# A nanobody against a DUF2141 domain-containing protein

Target, a DUF2141 domain-containing protein from Bacteroidota: MKNKLIYLLASPLILLCSELSAQSSLTVNLNNLKTDTGFVEIGLFNKAKGFLKENHHFRKKRVKVTKKKMSYTFTDIPNGDYAIAVYHDENANGITDKNFWGIPQERYGFSNNFRPKLSAPTFEQVKFFIKGDEDIYISLI

Starting nanobody, numbered sequentially along the chain: QLQLVESGGGLVQAGGSMRLSCAASRNIGLYTMGWHRQAPGKQRELVAKIFLWTERYADSVKGRFTISRDNTKNTVYLQMNSLKVEDTAVYYCAAQNPETGEEYWGQGTQVTVSS

Co-folded model of the target and the binder:
Amino acid sequence: MKNKLIYLLASPLILLCSELSAQSSLTVNLNNLKTDTGFVEIGLFNKAKGFLKENHHFRKKRVKVTKKKMSYTFTDIPNGDYAIAVYHDENANGITDKNFWGIPQERYGFSNNFRPKLSAPTFEQVKFFIKGDEDIYISLI
Amino acid sequence: QLQLVESGGGLVQAGGSMRLSCAASRNIGLYTMGWHRQAPGKQRELVAKIFLWTERYADSVKGRFTISRDNTKNTVYLQMNSLKVEDTAVYYCAAQNPETGEEYWGQGTQVTVSS
């Protein structure tokens, strides 16, 4: 009785610990930013429907830029397929109600360092699978 | 080479709504798309722009106007709500290649808001 009770209690605890350790961290490492000013917008998407659309992010983060290389870590990421899109908003604080149309090059990047030509990528072209802690590297263009 | 054609302008009463469309002659998914306006006797000004999922608005239209796009139709929209007389202008669709800076402009569509 006592030994069987101990094994039964241990089994549920082992399963609970396994479930708690299933959450992962995703570190997004960015390089080739044009300047060390402004903000980076990081969009993390987990499905093809709504990919690259406002309010369809699984997670979104706006990070102040202080160096031309930077990292940001998302925590508590479930296992699964994801895609990342990033752009560098170099002049966020200088925008007025007049002609902002003069910003000629905002650098951007996608997971897998996908280099689109004429159209934005699909989720399938840039998706990657997360199982456990992961580092990804995106070079902005 | 990229051609932009605006439509949807016209006369509307203050407090009303209007939707502008901008049809592009080719894929615009990696262009920065924008709406500008020029009221009589004033300089042309940016109203809204969109690049990927990021939207920006002039302070005078925040909360009232929404820019959007449908890449399957190569079309950009401007939904204008709670219109005011001061929104009266010629509205231009514009595109900029973010890598080269090259700009393309439509011919404009008149929006007139009456009291």

All structures and binding outcomes described here were predicted by computer rather than measured.

## The binder's CDR2 and CDR1

The first mutant, W53K/E55Y, changed two CDR2 residues whose contacts were unknown, since the starting design had no reliable placement on the target. Predicted binding was weaker than for that starting baseline. The mutant's placement was also uncertain, leaving no structural explanation.

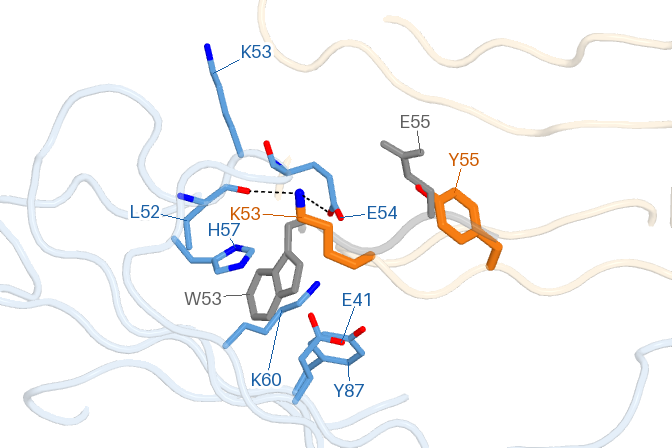
W53K/E55Y near target E41, L52 and E54, with old side chains gray, new ones orange and target residues blue. The close-ups each come from a single predicted structure, whose polar contacts are dashed; only those that persist from model to model count as bonds in the text.

L30V shortened a CDR1 leucine whose partners were likewise unknown. Binding was expected to stay about the same. No dependable pose emerged, and the leucine stayed.

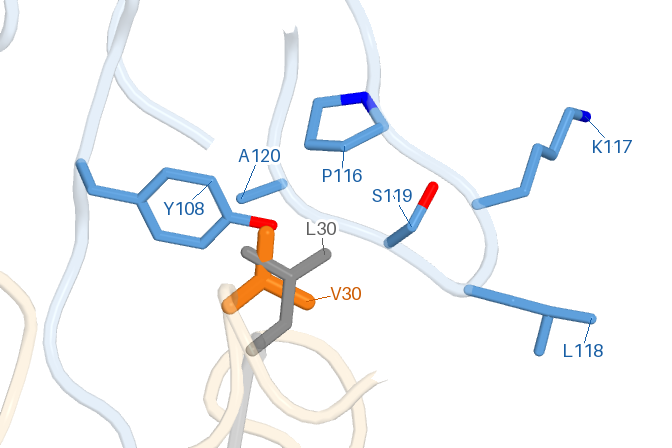
L30V near target Y108 and P116–A120.

E55D shortened an acidic CDR2 residue with no established contacts. The modelled grip was no tighter or looser, so the baseline stood. D55 lay near target E54, a pairing of like charges that either acid would presumably face.

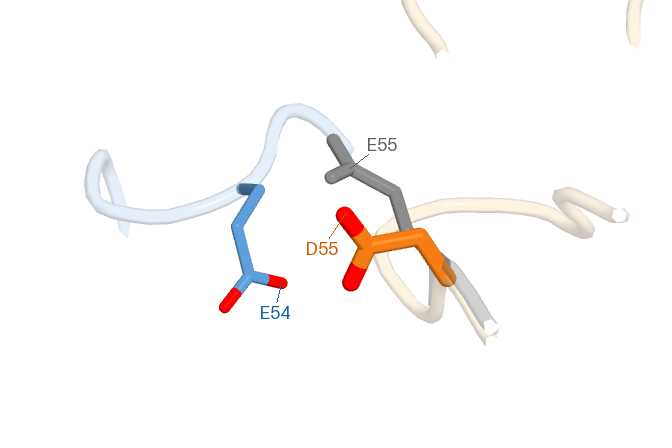
E55D beside target E54.

L30E/T32S added a charge and removed a methyl group in CDR1, where contacts remained unresolved. The computed call was a loss. Without a trustworthy pose, the cause was unclear.

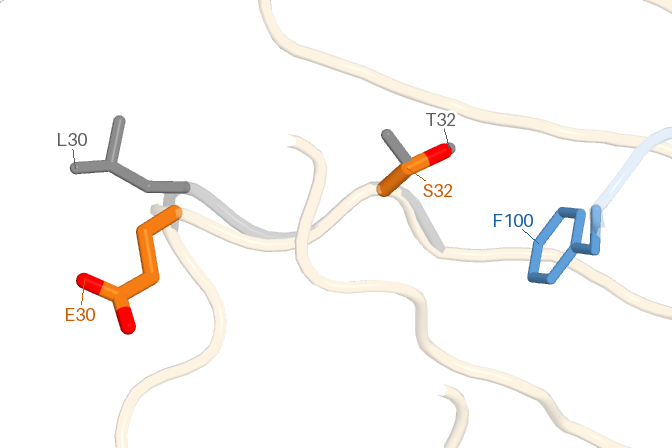
L30E/T32S near target F100, with the old binder laid onto the new pose.

W53H/E103Y replaced a CDR2 tryptophan and a CDR3 glutamate, neither with known partners. The mutant was predicted to engage less strongly than the baseline. It could not be placed reliably, and neither substitution could be singled out.

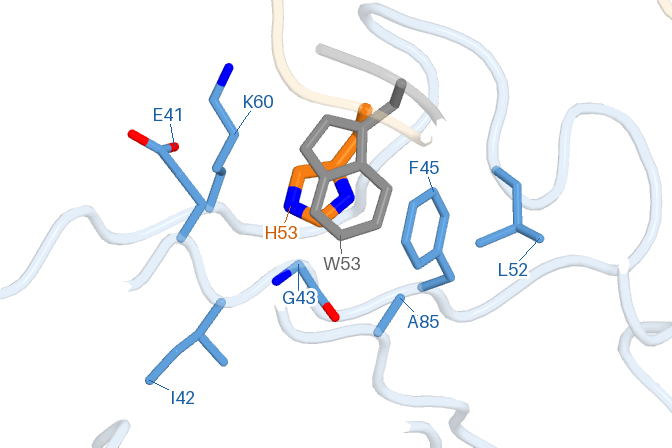
W53H near target G43, F45 and L52.

## CDR3 and its neighbours in the binder

E99R reversed the charge of a CDR3 residue whose contacts were undetermined. Predicted binding strength rose far above that of the start, making this the new baseline. The binder now had a defined pose, with R99 lying against target Y108 and forming a backbone hydrogen bond to target Q105. Removing an acid near target E106 may have helped, as may arginine's ability to lie along an aromatic ring.

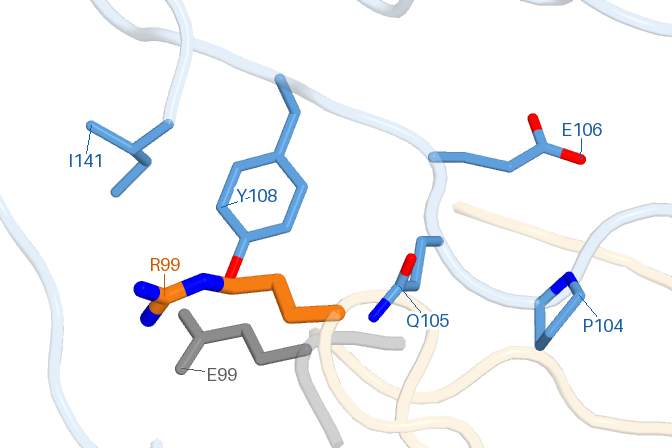
E99R near target Q105, E106 and Y108.

G34F/R99W enlarged a CDR1 glycine that grazed target W101 and replaced the arginine beside target Q105 and Y108. Binding was expected to weaken sharply. The pose became uncertain again; crowding at position 34 or loss of the arginine could have been responsible.

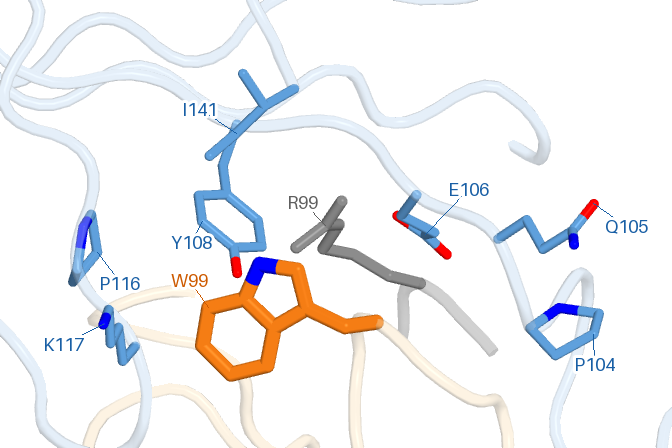
R99W laid onto the earlier design's pose, near target Q105, E106 and Y108.

R56I replaced a CDR2 arginine that formed a salt bridge with target D89, touched target I95 and sat near the positive target R62. The modelled grip was about unchanged, and R56 was retained. I56 kept only the I95 contact, so relief from repulsion may have offset the lost salt bridge.

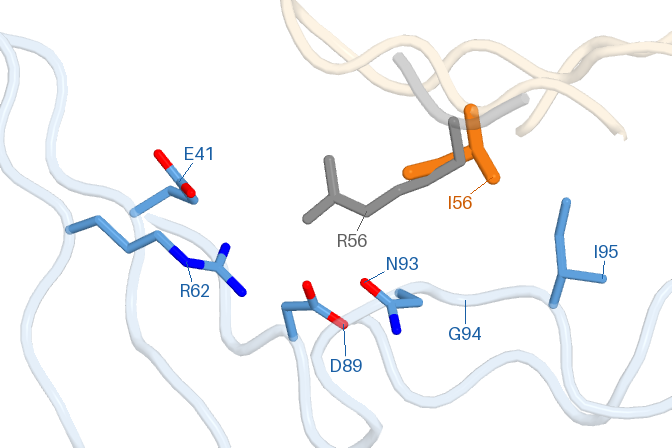
R56I near target R62, D89 and I95.

L52G/E103R altered the binder's L52, which brushed target L52 and Y87, and its E103, which rested on target W101. The computed call was a large loss. No reliable pose remained. Glycine might have loosened CDR2, or the charge reversal might have disturbed CDR3.

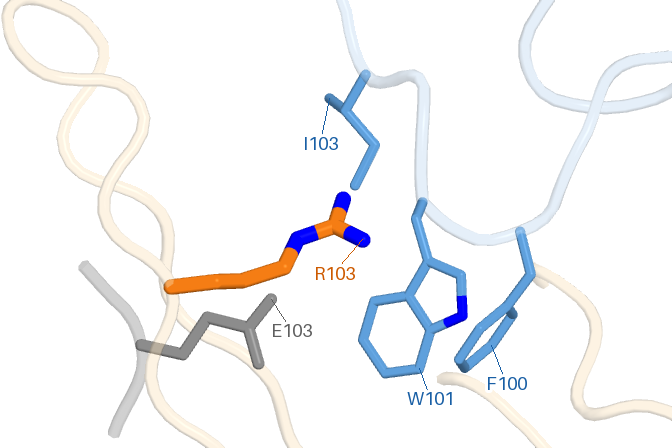
E103R near target F100, W101 and I103.

## The target's strands and its P116–A120 loop

W53F/T54V changed a tryptophan lying across target E41–G43, F45 and A85, and a threonine touching target Y87. The mutant was predicted to engage more strongly and became the baseline. F53 kept those strand contacts, exchanged target E54 and H57 for K60, and formed a hydrogen bond between its backbone and that of target L52. V54 touched target E41 as well as Y87.

Elsewhere, binder I50 met target E54, binder R69 gained a backbone hydrogen bond to target K53, and binder L52 reached target F110, while binder L30 left target Y108 and F110. The smaller ring and nonpolar valine may together have seated CDR2 better.

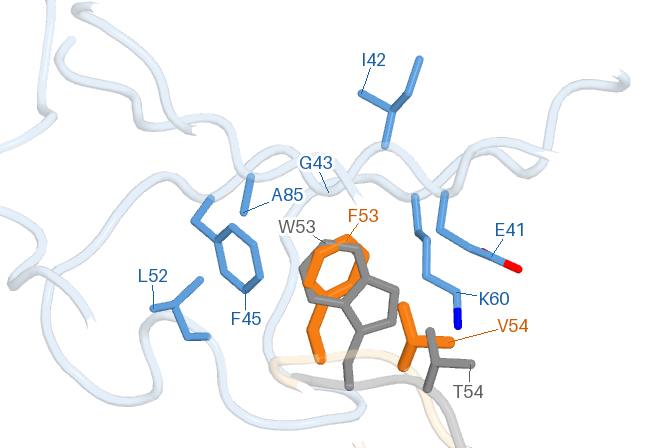
W53F/T54V near target E41, F45, L52 and K60.

L30W enlarged the leucine resting on target P116 and L118–A120. Predicted binding fell below the baseline. W30 reached target Y108 and F110, and binder K49 gained a salt bridge with target E106, but the L118 contact and binder R69's hydrogen bond disappeared. The bulky ring may have shifted the binder at a cost the added contacts did not repay.

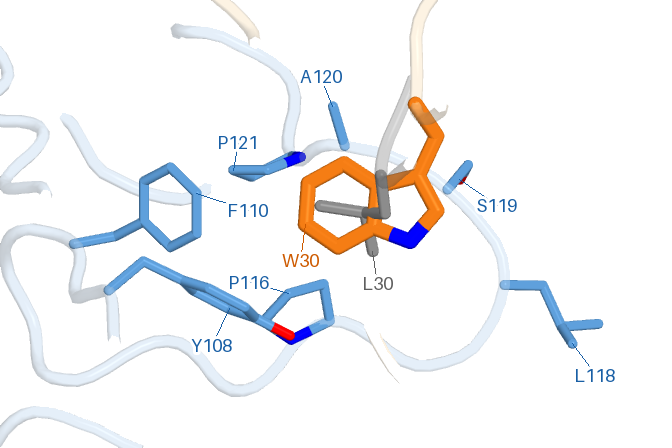
L30W near target Y108, F110 and P116.

R56V removed an arginine that now bridged to both E41 and D89 of the target while touching its I95. Binding was expected to weaken. V56 made no lasting contact. Unlike the earlier isoleucine, valine was perhaps too short to reach I95, and this baseline also had more charge pairing to lose.

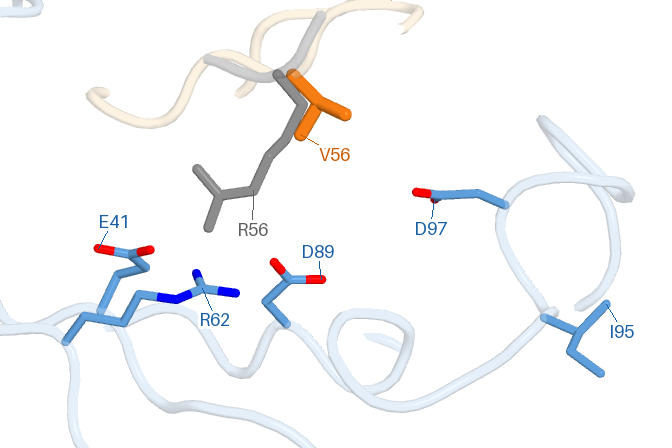
R56V near target E41, D89 and I95.

F53Y added a hydroxyl to the ring seated against target E41–G43, F45 and A85. The modelled grip was far looser. Y53 hydrogen-bonded to the target backbone at E41, G43 and A85, but its backbone bond to target L52 vanished, as did binder R69's bond to target K53. Accommodating a polar group in this snug site probably displaced the loop, so the new hydrogen bonds came at the expense of existing ones.

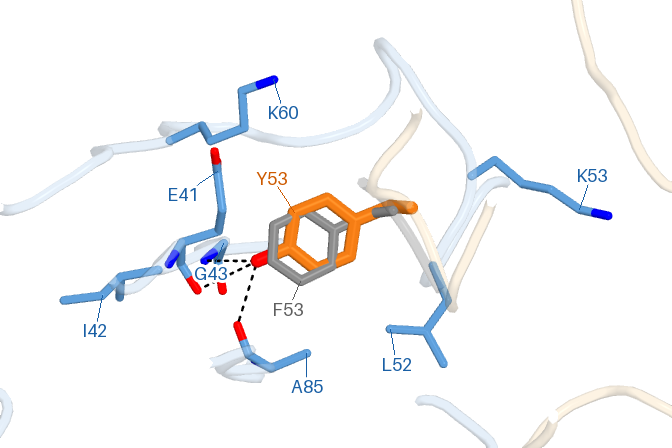
F53Y near target E41, G43, L52 and A85.

## Around target F100 and W101

T32L replaced a CDR1 threonine lying against target W101. The computed call was a gain, and the substitution joined the baseline. L32 had the same partner, suggesting that a larger nonpolar side chain simply covered the indole ring better.

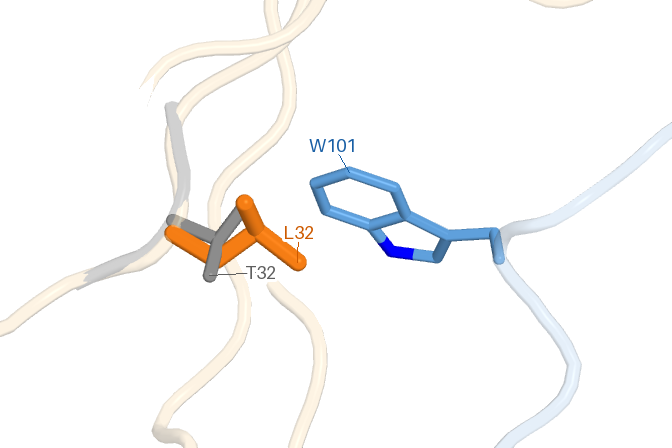
T32L beside target W101.

E55T/Q96R changed a glutamate that skimmed target E54 and N55, and a CDR3 glutamine touching target W101. The mutant was predicted to engage more strongly, and both substitutions were carried forward. T55 settled against target E54, while R96 contacted target W101 and P104 and hydrogen-bonded to the target backbone at W101 and I103. Binder P98 also met target E106, and binder G101 paired its backbone with target P104. Reduced repulsion, firmer anchoring of CDR3, or both could explain the gain.

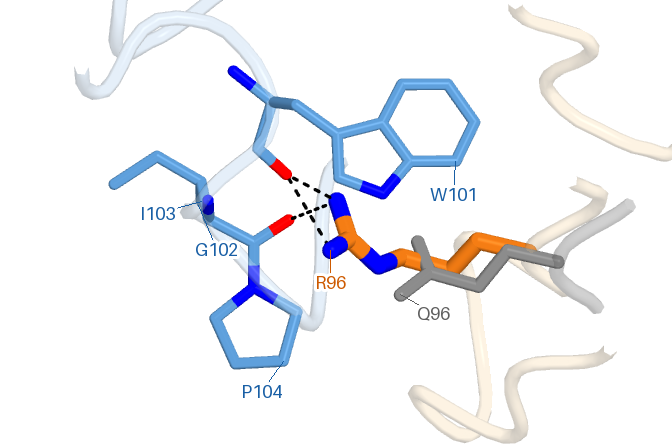
Q96R near target W101–P104.

Y57F removed the hydroxyl from a CDR2 tyrosine in marginal contact with target F100. Predicted binding was level with the baseline, which was kept. F57 remained just as peripheral, so the hydroxyl probably mattered little.

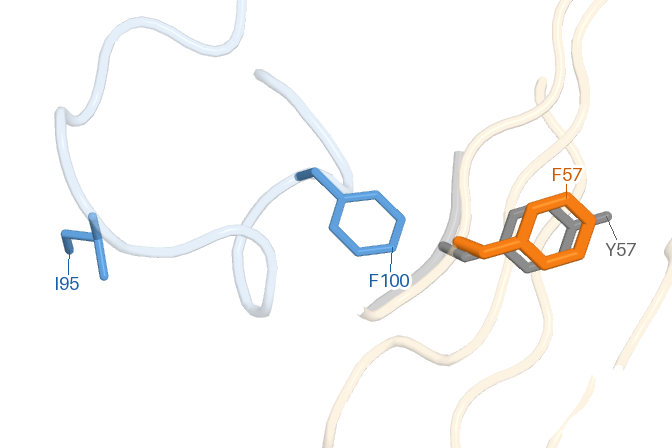
Y57F near target I95 and F100.

## CDR2 against target F45 and L52

F53V/R56F replaced the ring on the target's strands and the arginine contacting target D89 and A92. Binding was expected to weaken greatly. The mutant could not be placed with confidence. Valine may have underfilled the ring's site, and phenylalanine could not form a salt bridge, but their effects were not separated.

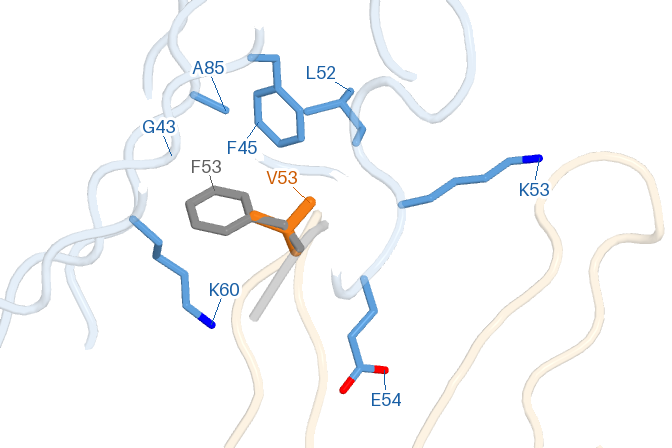
F53V near target G43, F45 and A85.

F53N/A95H changed the same ring and a CDR3 alanine at the edge of target W101. The modelled grip was far looser than the baseline's. N53 retained only target F45 and L52, while H95 still hardly reached W101. Binder R96 lost its contact with target P104, and binder P98 let go of target E106. Both loops appeared disturbed, so neither substitution alone could be blamed.

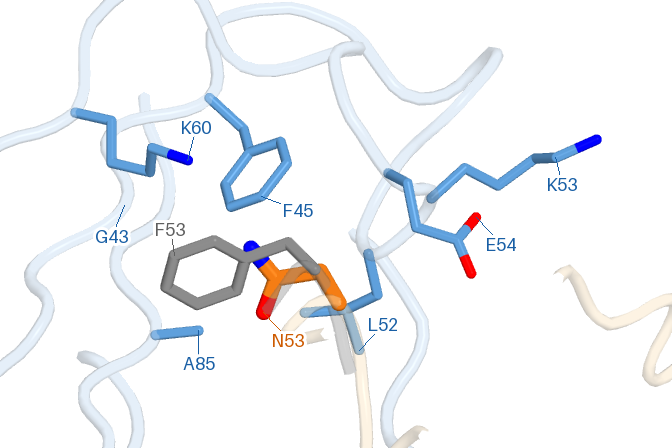
F53N near target F45, L52 and K60.

## The interface as a whole

The best design carried T32L/W53F/T54V/E55T/Q96R/E99R. It had a confidently modelled interface and was predicted to bind far better than the start.

Final sequence: QLQLVESGGGLVQAGGSMRLSCAASRNIGLYLMGWHRQAPGKQRELVAKIFLFVTRYADSVKGRFTISRDNTKNTVYLQMNSLKVEDTAVYYCAARNPRTGEEYWGQGTQVTVSS

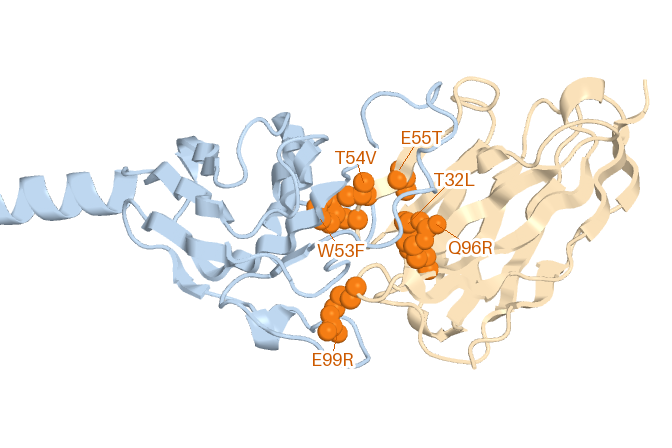
The final complex, with the target pale blue, the binder pale orange and side chains that differ from the start as orange spheres.

In CDR2, the predictions favored phenylalanine at binder position 53 against the target's strands, accompanied by nonpolar V54 and by uncharged T55 beside target E54. Binder K49 and R56 paired with target D89, although isoleucine was tolerated at 56 in an earlier baseline. Along the target's W101–Y108 stretch, they favored leucine at binder position 32 and arginines at 96 and 99, combining packing against rings with hydrogen bonds involving the backbone. Of these gains, only T32L and E99R were isolated.

The predictions argued against tyrosine at binder position 53, tryptophan at 30 and valine at 56. Small, polar or charged residues at 53 and replacements of E103 also fared poorly, though only paired substitutions tested them. Overall, they favored side chains that fitted their sites while preserving the surrounding backbone hydrogen bonds.